Researcher: The target is a pyridoxamine 5'-phosphate oxidase family protein from Bacillota, possibly just one domain: MNAEKCLQILREIKDVAFATVDESGKPQIRIIDIMLVDSEKLYFCTARGKSFYHQLMKGSNVAITGMNKDYQMIRLNGKAHKLDEQKVWIDRIFKENPSMNNVYPNDSRYVLEAFCIDNGEVEFF

The starting binder is a nanobody, numbered sequentially rather than by an antibody scheme: QVQLVESGGALVQPGGSLRLSCAASGFTISNYDVRWYRQAPGKEREWVAGMDGDDGETSYEDSVKGRFTISRDDARNTVYLQMNSLKPEDTAVYYCNVLHGKLYWGQGTQVTVSS

The predicted pose of the binder on its target:
């Protein structure tokens, strides 16, 4: 199975376990929604002031896992970075995920900042 | 109904201090993450400070660290932003928000730092 197909499975699962490393080197984990997969890149967003945001900004190493209803599992180890052109990417994320307009109406969406994983290794089980 | 009302904005001289209030109604503010944002004329709205509901952890934008302090009074259902050593670049409308099913904003309070 190629990388794009594995990332598309993560997008279909959507809510995945997303691990980061904090300033003291301890693992931290939470559920994050995958917002977009395109050209072997995985896109997501979070807000300033969250510990997840700070952990992403301090270190780029991340891990993701998800399991679909057929018990197929994906593991991703990679590097995340904040995107340039934030308004462009947030607008695209909201276009691809229209339900987010119910939670973040109008210009409220720009409290979120967009990130990408574009370098890493993926495993299918 | 969920509402947030900011108050305490004023005209002050550089080096002065202000305390802003974000009074909540329709929910218990201590159970939720509350964030302060500001918007200067012709500029984008920017994050200033936040307090997490789960552990009370506070965070600050770099340009305000050491000058601004976020706090909460549970009896008054209110979050405060204490602003010290104010600078002209702090001039903005200040907003608080909360995510309670959707993102709610207050109407804002104007802070002007000018001699």
């Amino acid at each position: 199975m190629n990388a794009e197909k594995c990332l598309q499975i993560l997008r279909e699962i959507k809510d995945v376990a997303f691990a980061t490393v904090d300033e003291s080197g301890k693992p931290q984990i939470r559920i994050i929604d995958i917002m977009l997969v395109d050209s072997e890149k995985l896109y997501f967003c979070t807000a300033r002031g969250k510990s997840f945001y700070h952990q992403l900004m301090k270190g780029s190493n991340v891990a993701i896992t998800g399991m679909n209803k057929d018990y197929q599992m994906i593991r991703l180890n990679g590097k995340a970075h904040k995107l340039d052109e934030q308004k462009v990417w947030i607008d695209r994320i909201f276009k691809e995920n229209p339900s987010m307009n119910n939670v973040y109406p109008n210009d409220s969406r720009y409290v979120l900042e967009a990130f990408c994983i574009d370098n890493g290794e993926v495993e299918f089980f | 109904q969920v509402q947030l009302v900011e108050s305490g904005g004023a005209l002050v001289q550089p080096g002065g201090s202000l305390r802003l209030s974000c009074a909540a109604s329709g929910f218990t503010i201590s159970n939720y993450d509350v964030r302060w944002y500001r918007q200067a004329p012709g500029k984008e709205r920017e994050w200033v400070a936040g307090m997490d509901g789960d552990d009370g952890e506070t965070s600050y934008e770099d340009s305000v660290k050491g000058r601004f302090t976020i706090s909460r009074d549970d009896a008054r259902n209110t979050v405060y932003l204490q602003m010290n050593s104010l600078k002209p670049e702090d001039t903005a409308v200040y907003y608080c928000n909360v995510l309670h099913g959707k993102l709610y904003w207050g109407q804002g309070t104007q802070v002007t730092v000018s001699s």

Where do they meet?

Modeller: Every structure and outcome here is a model's prediction, plausible but untested by experiment. The site spans the target's loop around Arg48 and Gly49 and a largely helical stretch from Val103 to Val111. The nanobody's Trp47 and Ser59 meet the loop, while its CDR3, Tyr37 and Trp105 meet the stretch. Its Glu44 and Arg45 form salt bridges with the target's Lys87 and Asp107.

Researcher: Each trial edits the incumbent, the best nanobody so far. How does Gly101→Trp, Lys102→Thr and Leu103→Tyr compare with the start?

Modeller: It is predicted to bind far more weakly. All three CDR3 residues originally touch the target's Val103, and Leu103 also lies against its Tyr104 and Val111. The variant has no reliable placement; two new rings may crowd this patch.

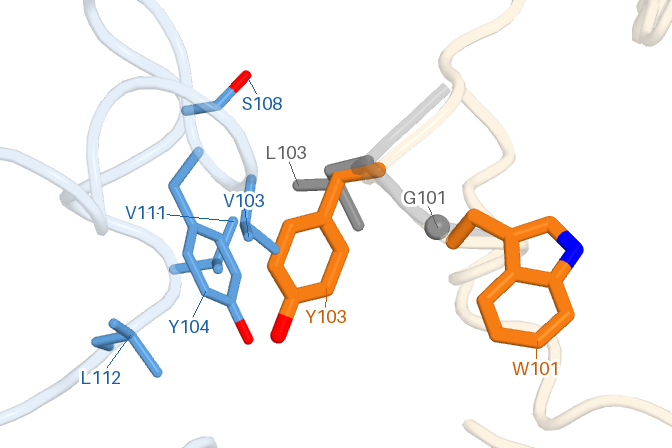
Gly101→Trp and Leu103→Tyr overlaid near target Val103, Tyr104 and Val111, with old side chains gray, new ones orange and target residues blue. Dashes in these pictures mark polar contacts in a single prediction; some don't hold up in repeat predictions, and the text doesn't count them.

Researcher: Which way does binding move with Arg35→Leu, Leu99→Lys and Gly101→Ala?

Modeller: Sharply downward in the prediction, with no trustworthy pose. Arg35 in CDR1 skims the target's Arg48 to Lys50, and Leu99 in CDR3 rests on its Tyr104. Lysine may be unwelcome near that positive loop, but the edits cannot be separated.

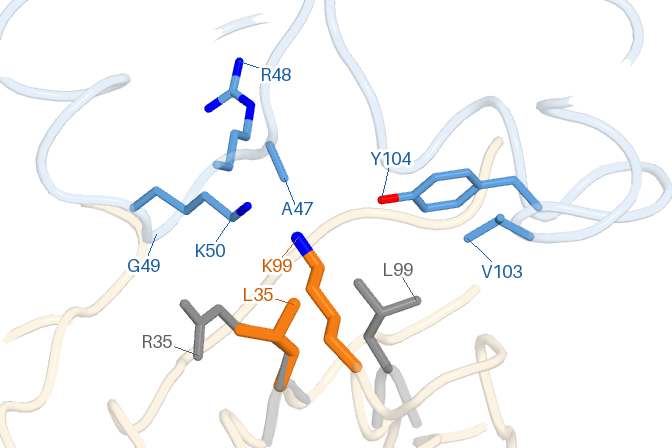
Arg35→Leu and Leu99→Lys overlaid near target Arg48, Lys50 and Tyr104.

Researcher: Asn97→His, Leu99→Asn and Gly101→Ala: keep or toss?

Modeller: Toss; predicted binding is much worse. These CDR3 positions respectively graze the target's Val111, lean on its Tyr104 and brush its Val103. The variant's placement is too uncertain to show which edit matters.

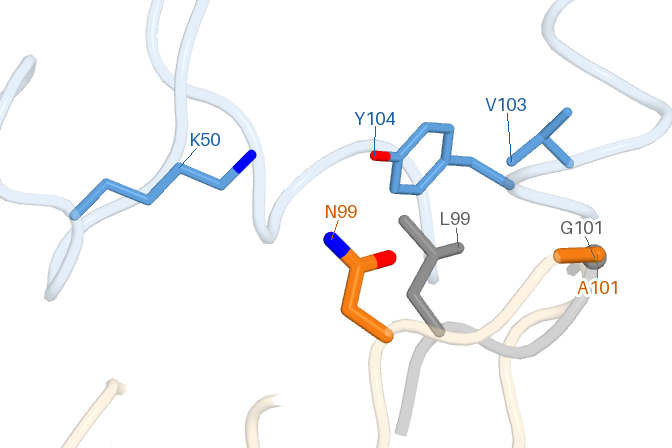
Leu99→Asn and Gly101→Ala overlaid near target Lys50, Val103 and Tyr104.

Researcher: Would binding suffer with Ser59→Tyr and Leu99→Phe?

Modeller: Yes, heavily, the model predicts. Ser59 in CDR2 hydrogen-bonds to the target's Gly49 backbone. The variant sits differently: Tyr59 touches the target's Ala47 and Lys50 and hydrogen-bonds to its Tyr104, while Phe99 finds no lasting partner. New contacts need not mean a better fit.

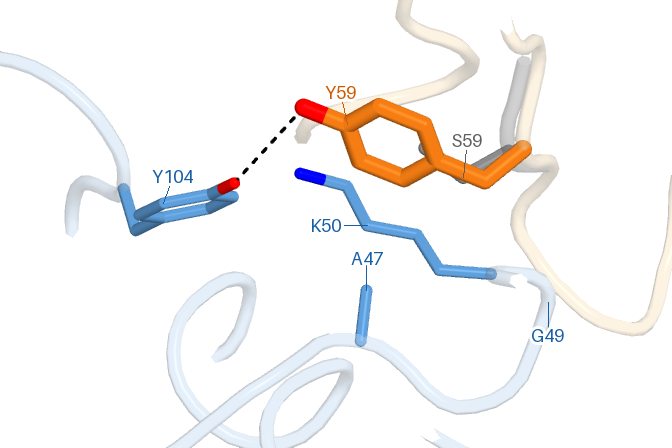
Ser59→Tyr with target Ala47, Gly49, Lys50 and Tyr104, the old binder laid onto the new pose.

Researcher: Would you keep or drop Asp52→Asn, Gly101→Gln and Leu103→Thr?

Modeller: Drop it; modelled binding falls steeply and the pose is unresolved. Asp52 in CDR2, just touching the target's Gly49, loses its charge. Threonine offers less hydrophobic surface than Leu103 to the target's Tyr104 and Val111, which may contribute.

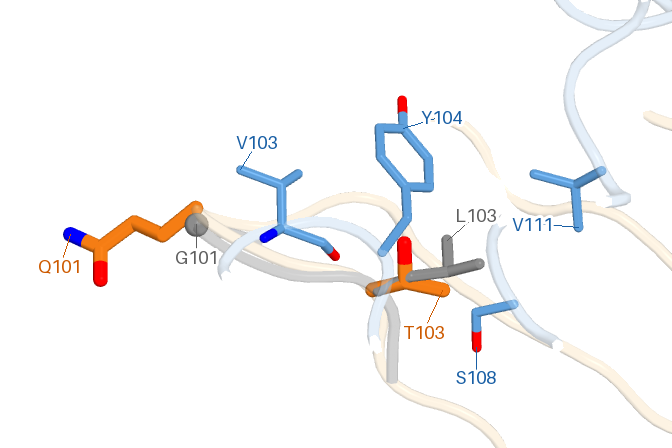
Leu103→Thr and Gly101→Gln overlaid near target Val103, Tyr104 and Val111.

Researcher: How does a variant with Arg35→Glu, Ser59→His and Leu103→Asp bind?

Modeller: Far more weakly, by prediction, without a dependable pose. Two edits alter charge or bulk beside the target's Gly49 loop. The third puts a carboxylate where leucine meets the target's Tyr104 and Val111, and burying charge is usually costly.

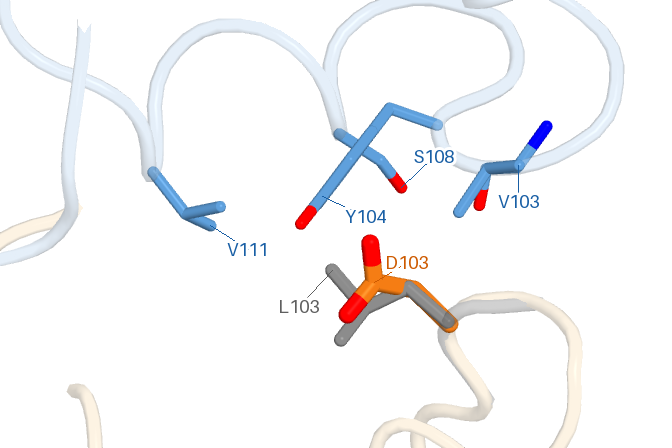
Leu103→Asp overlaid near target Val103, Tyr104, Ser108 and Val111.

Researcher: What direction do Ser59→Tyr, Asn97→Val and Gly101→Phe take binding?

Modeller: Steeply down, as computed, and no placement is convincing. The serine that bonds to the target's Gly49 is gone, and Gly101, beside the target's Val103, gains a ring. Glycine permits backbone shapes other residues resist, so CDR3 may be strained.

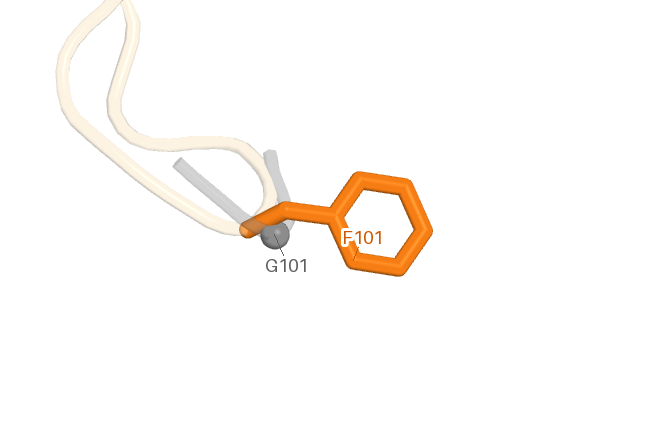
Gly101→Phe overlaid, with no target residue close enough to draw.

Researcher: Keep or toss Thr58→Leu, Lys102→Gln and Leu103→Ala?

Modeller: Toss; expected binding worsens greatly, leaving the pose in doubt. Thr58 in CDR2 has no regular partner, whereas Lys102 touches the target's Val103. Alanine could retain Leu103's backbone hydrogen bond to that valine, but is probably too short to cover the target's Val111.

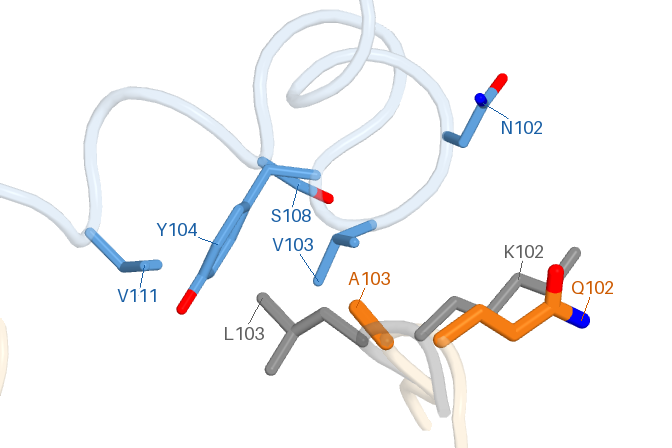
Leu103→Ala and Lys102→Gln overlaid near target Asn102, Val103, Tyr104 and Val111.

Researcher: Would Leu99→Phe, Gly101→Tyr and Leu103→Met hurt binding?

Modeller: Yes, badly, in the prediction. Both leucines lie against the target's Tyr104. Their replacements stay hydrophobic, yet no clear pose emerges, suggesting that shape matters or that losing Gly101 is costly.

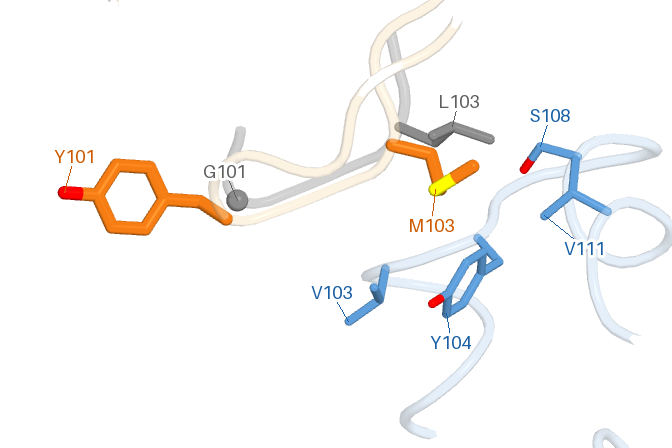
Leu103→Met and Gly101→Tyr near target Val103, Tyr104 and Val111.

Researcher: Keep or drop Asp52→Tyr, Leu99→Val and Lys102→Asn?

Modeller: Drop it; predicted binding suffers greatly. A ring replaces a small acid beside the target's Gly49, and the side chains meeting its Tyr104 and Val103 shorten. With no credible pose, crowding and lost contact are only guesses.

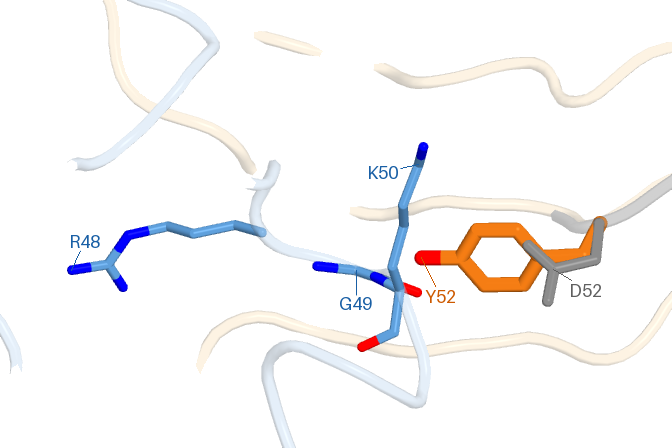
Asp52→Tyr overlaid near target Arg48, Gly49 and Lys50.

Researcher: How does Ser59→Arg with Leu103→Met compare?

Modeller: It is expected to bind far more weakly, and its position is unsettled. Arginine replaces the hydroxyl bonded to the target's Gly49, bringing positive charge near its Arg48 and Lys50. Methionine swaps leucine's branched tip for a flexible chain by the target's Val111. Either could be responsible.

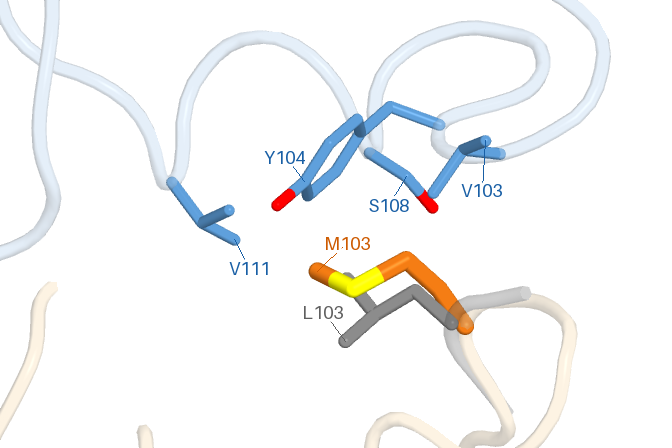
Leu103→Met overlaid near target Val103, Tyr104, Ser108 and Val111.

Researcher: Which way with Ser59→Leu, Lys102→Asn and Leu103→Thr?

Modeller: Far downward, the model suggests, with no firm placement. Leucine's side chain cannot hydrogen-bond to the target's Gly49, and both CDR3 residues against its Val103 shrink, so two parts of the interface may weaken together.

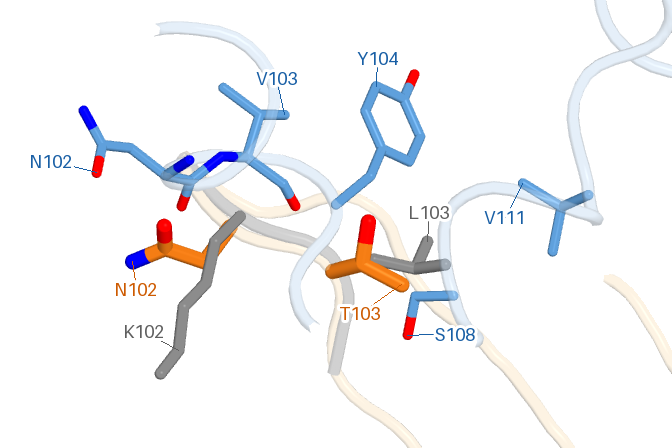
Leu103→Thr and Lys102→Asn overlaid near target Asn102, Val103 and Tyr104.

Researcher: Asn97→Arg and Leu103→Asn: keep or toss?

Modeller: Toss; computed binding is much worse and the pose unclear. Both original residues touch the target's Val111, Asn97 only faintly. A long charged chain and a polar amide plausibly suit that hydrophobic surface poorly.

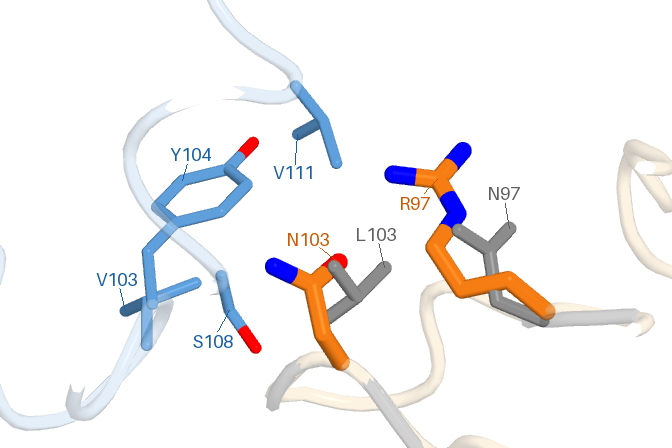
Leu103→Asn and Asn97→Arg overlaid near target Tyr104, Ser108 and Val111.

Researcher: Would binding suffer under Ile29→Val, Leu99→Asp and Leu103→Val?

Modeller: No, it is predicted to improve, and this becomes the incumbent. Asp99 hydrogen-bonds to the target's Tyr104 where leucine only rested against it. The nanobody's Val103 keeps the backbone bond to the target's Val103 and contact with its Tyr104, trading Val111 for Ser108. Position 29 in CDR1 stays out of the interface. Elsewhere, Ser59 loses its bond to the target's Gly49, but the nanobody's Asp33 and Asp52 now engage the target's Lys50. That charge pairing may help, though no edit can be credited alone.

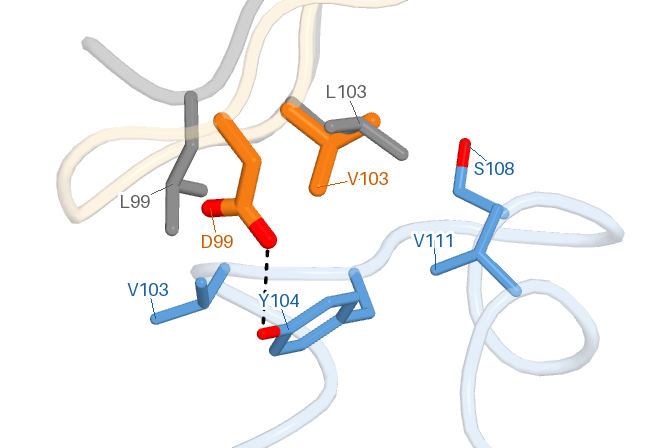
Leu103→Val and Leu99→Asp with target Val103, Tyr104, Ser108 and Val111.

Researcher: Would you keep or drop Asp52→Asn, Gly53→Gln and Lys102→Arg?

Modeller: Drop it; modelled binding falls far below the incumbent's, without a reliable pose. Asp52 now forms a salt bridge with the target's Lys50 and hydrogen-bonds to its Ser51 backbone. Neutral asparagine cannot keep the bridge, a plausible cause. Gly53 has no lasting contact, and Lys102 only brushes the target's Asn102 and Val103.

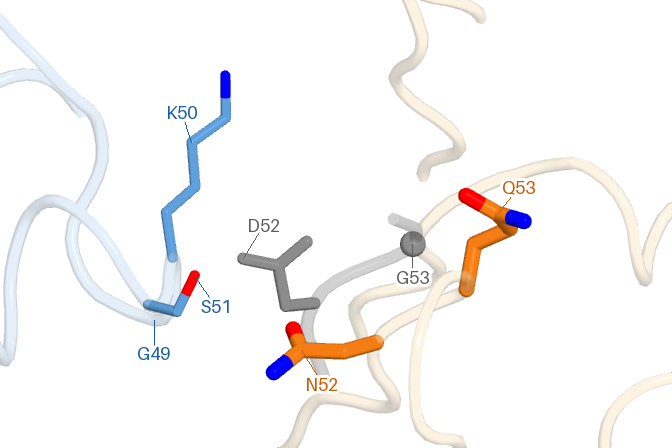
Asp52→Asn and Gly53→Gln near target Gly49, Lys50 and Ser51.

Researcher: How does the nanobody bind with Val34→Ala and Val103→Leu?

Modeller: More tightly, by prediction, so both edits carry forward. The longer leucine regains the target's Val111 in place of Ser108 and retains the backbone bond. Position 34 in CDR1 contacts the target in neither form, but could act indirectly. The nanobody's Arg35 also reaches the target's Val111, Asp52 gains a backbone bond with its Gly49, and Lys102 touches its Pro105.

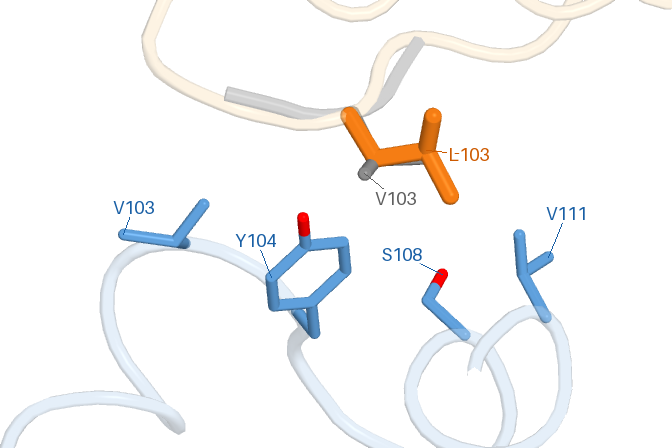
Val103→Leu with target Val103, Tyr104, Ser108 and Val111.

Researcher: And the direction for Tyr32→Leu, Asp99→Leu and Lys102→Arg?

Modeller: Upward: predicted binding improves, giving a new incumbent. Leu99 exchanges the hydrogen bond to the target's Tyr104 for nonpolar contact. Arg102 stays against the target's Pro105 but leaves its Val103, and position 32 in CDR1 has no stable contact before or after. These contacts do not clearly explain the gain.

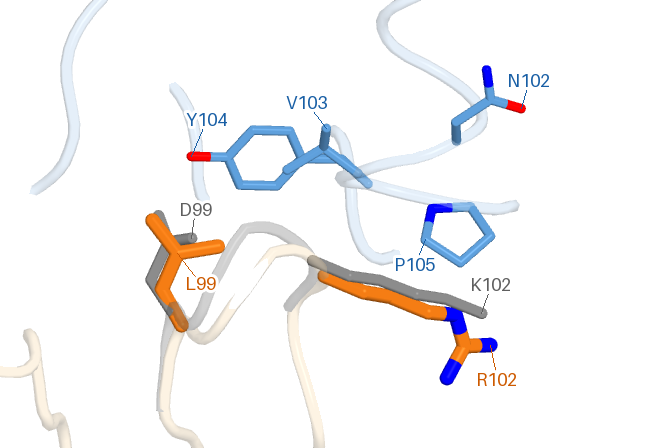
Lys102→Arg and Asp99→Leu with target Val103, Tyr104 and Pro105.

Researcher: Keep or toss Ser59→Arg, Leu99→Ile and Arg102→Tyr?

Modeller: Toss; predicted binding is far worse. Ser59 by now hydrogen-bonds to the target's His54, which arginine merely touches. Ile99 loses the target's Tyr104, and Tyr102 leaves its Pro105, only grazing Asn102 and Val103. The nanobody's Arg35, Trp47 and Asp52 each lose a contact too, suggesting a wider loosening.

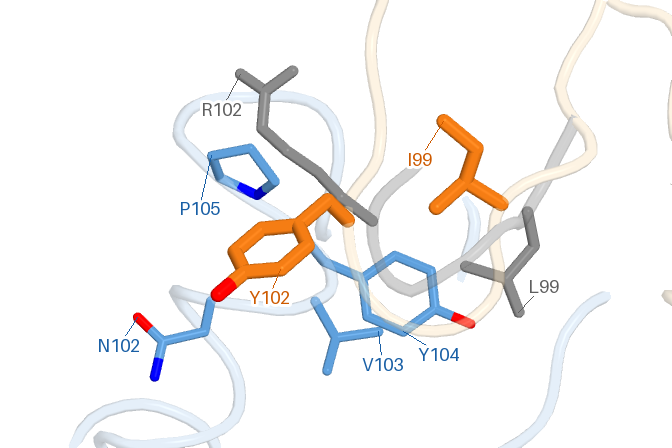
Arg102→Tyr and Leu99→Ile with target Val103, Tyr104 and Pro105.

Researcher: Which design is best overall?

Modeller: The one carrying Ile29→Val, Tyr32→Leu, Val34→Ala and Lys102→Arg: QVQLVESGGALVQPGGSLRLSCAASGFTVSNLDARWYRQAPGKEREWVAGMDGDDGETSYEDSVKGRFTISRDDARNTVYLQMNSLKPEDTAVYYCNVLHGRLYWGQGTQVTVSS

It is predicted to bind far better than the start, with a confidently modelled interface. Both CDR3 leucines are restored. The three CDR1 edits make no steady contact, so they may work by reshaping the nanobody.

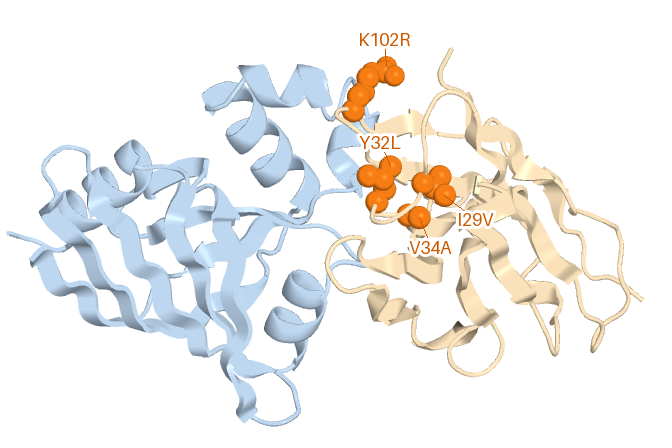
The final complex, target pale blue and binder pale orange, with side chains that differ from the start as orange spheres.

Researcher: What does this target want from a binder?

Modeller: The predictions favor acids around the target's Lys50: the nanobody's Asp33, Asp52 and Asp54 form salt bridges with it, while Asp55 hydrogen-bonds to the target's Ser51. Nearby, a small hydroxyl at nanobody position 59 and Trp47 meet the target's His54, and Arg35 bonds to its Arg48 backbone.

They also favor hydrophobic cover for the target's Tyr104 and Val111, from the nanobody's Leu99, Leu103, Tyr37 and Trp105. Leu103 adds a backbone bond to the target's Val103, Trp105 a hydrogen bond to its Ser108, and Arg102 contact with its Pro105. Aspartate at nanobody position 99 and valine at 103 also appear workable.

They disfavor enlarging Ser59, replacing Gly101, removing Asp52's charge, or putting polar or aromatic residues at nanobody position 103. Those edits always come with others, so each warning is an inference.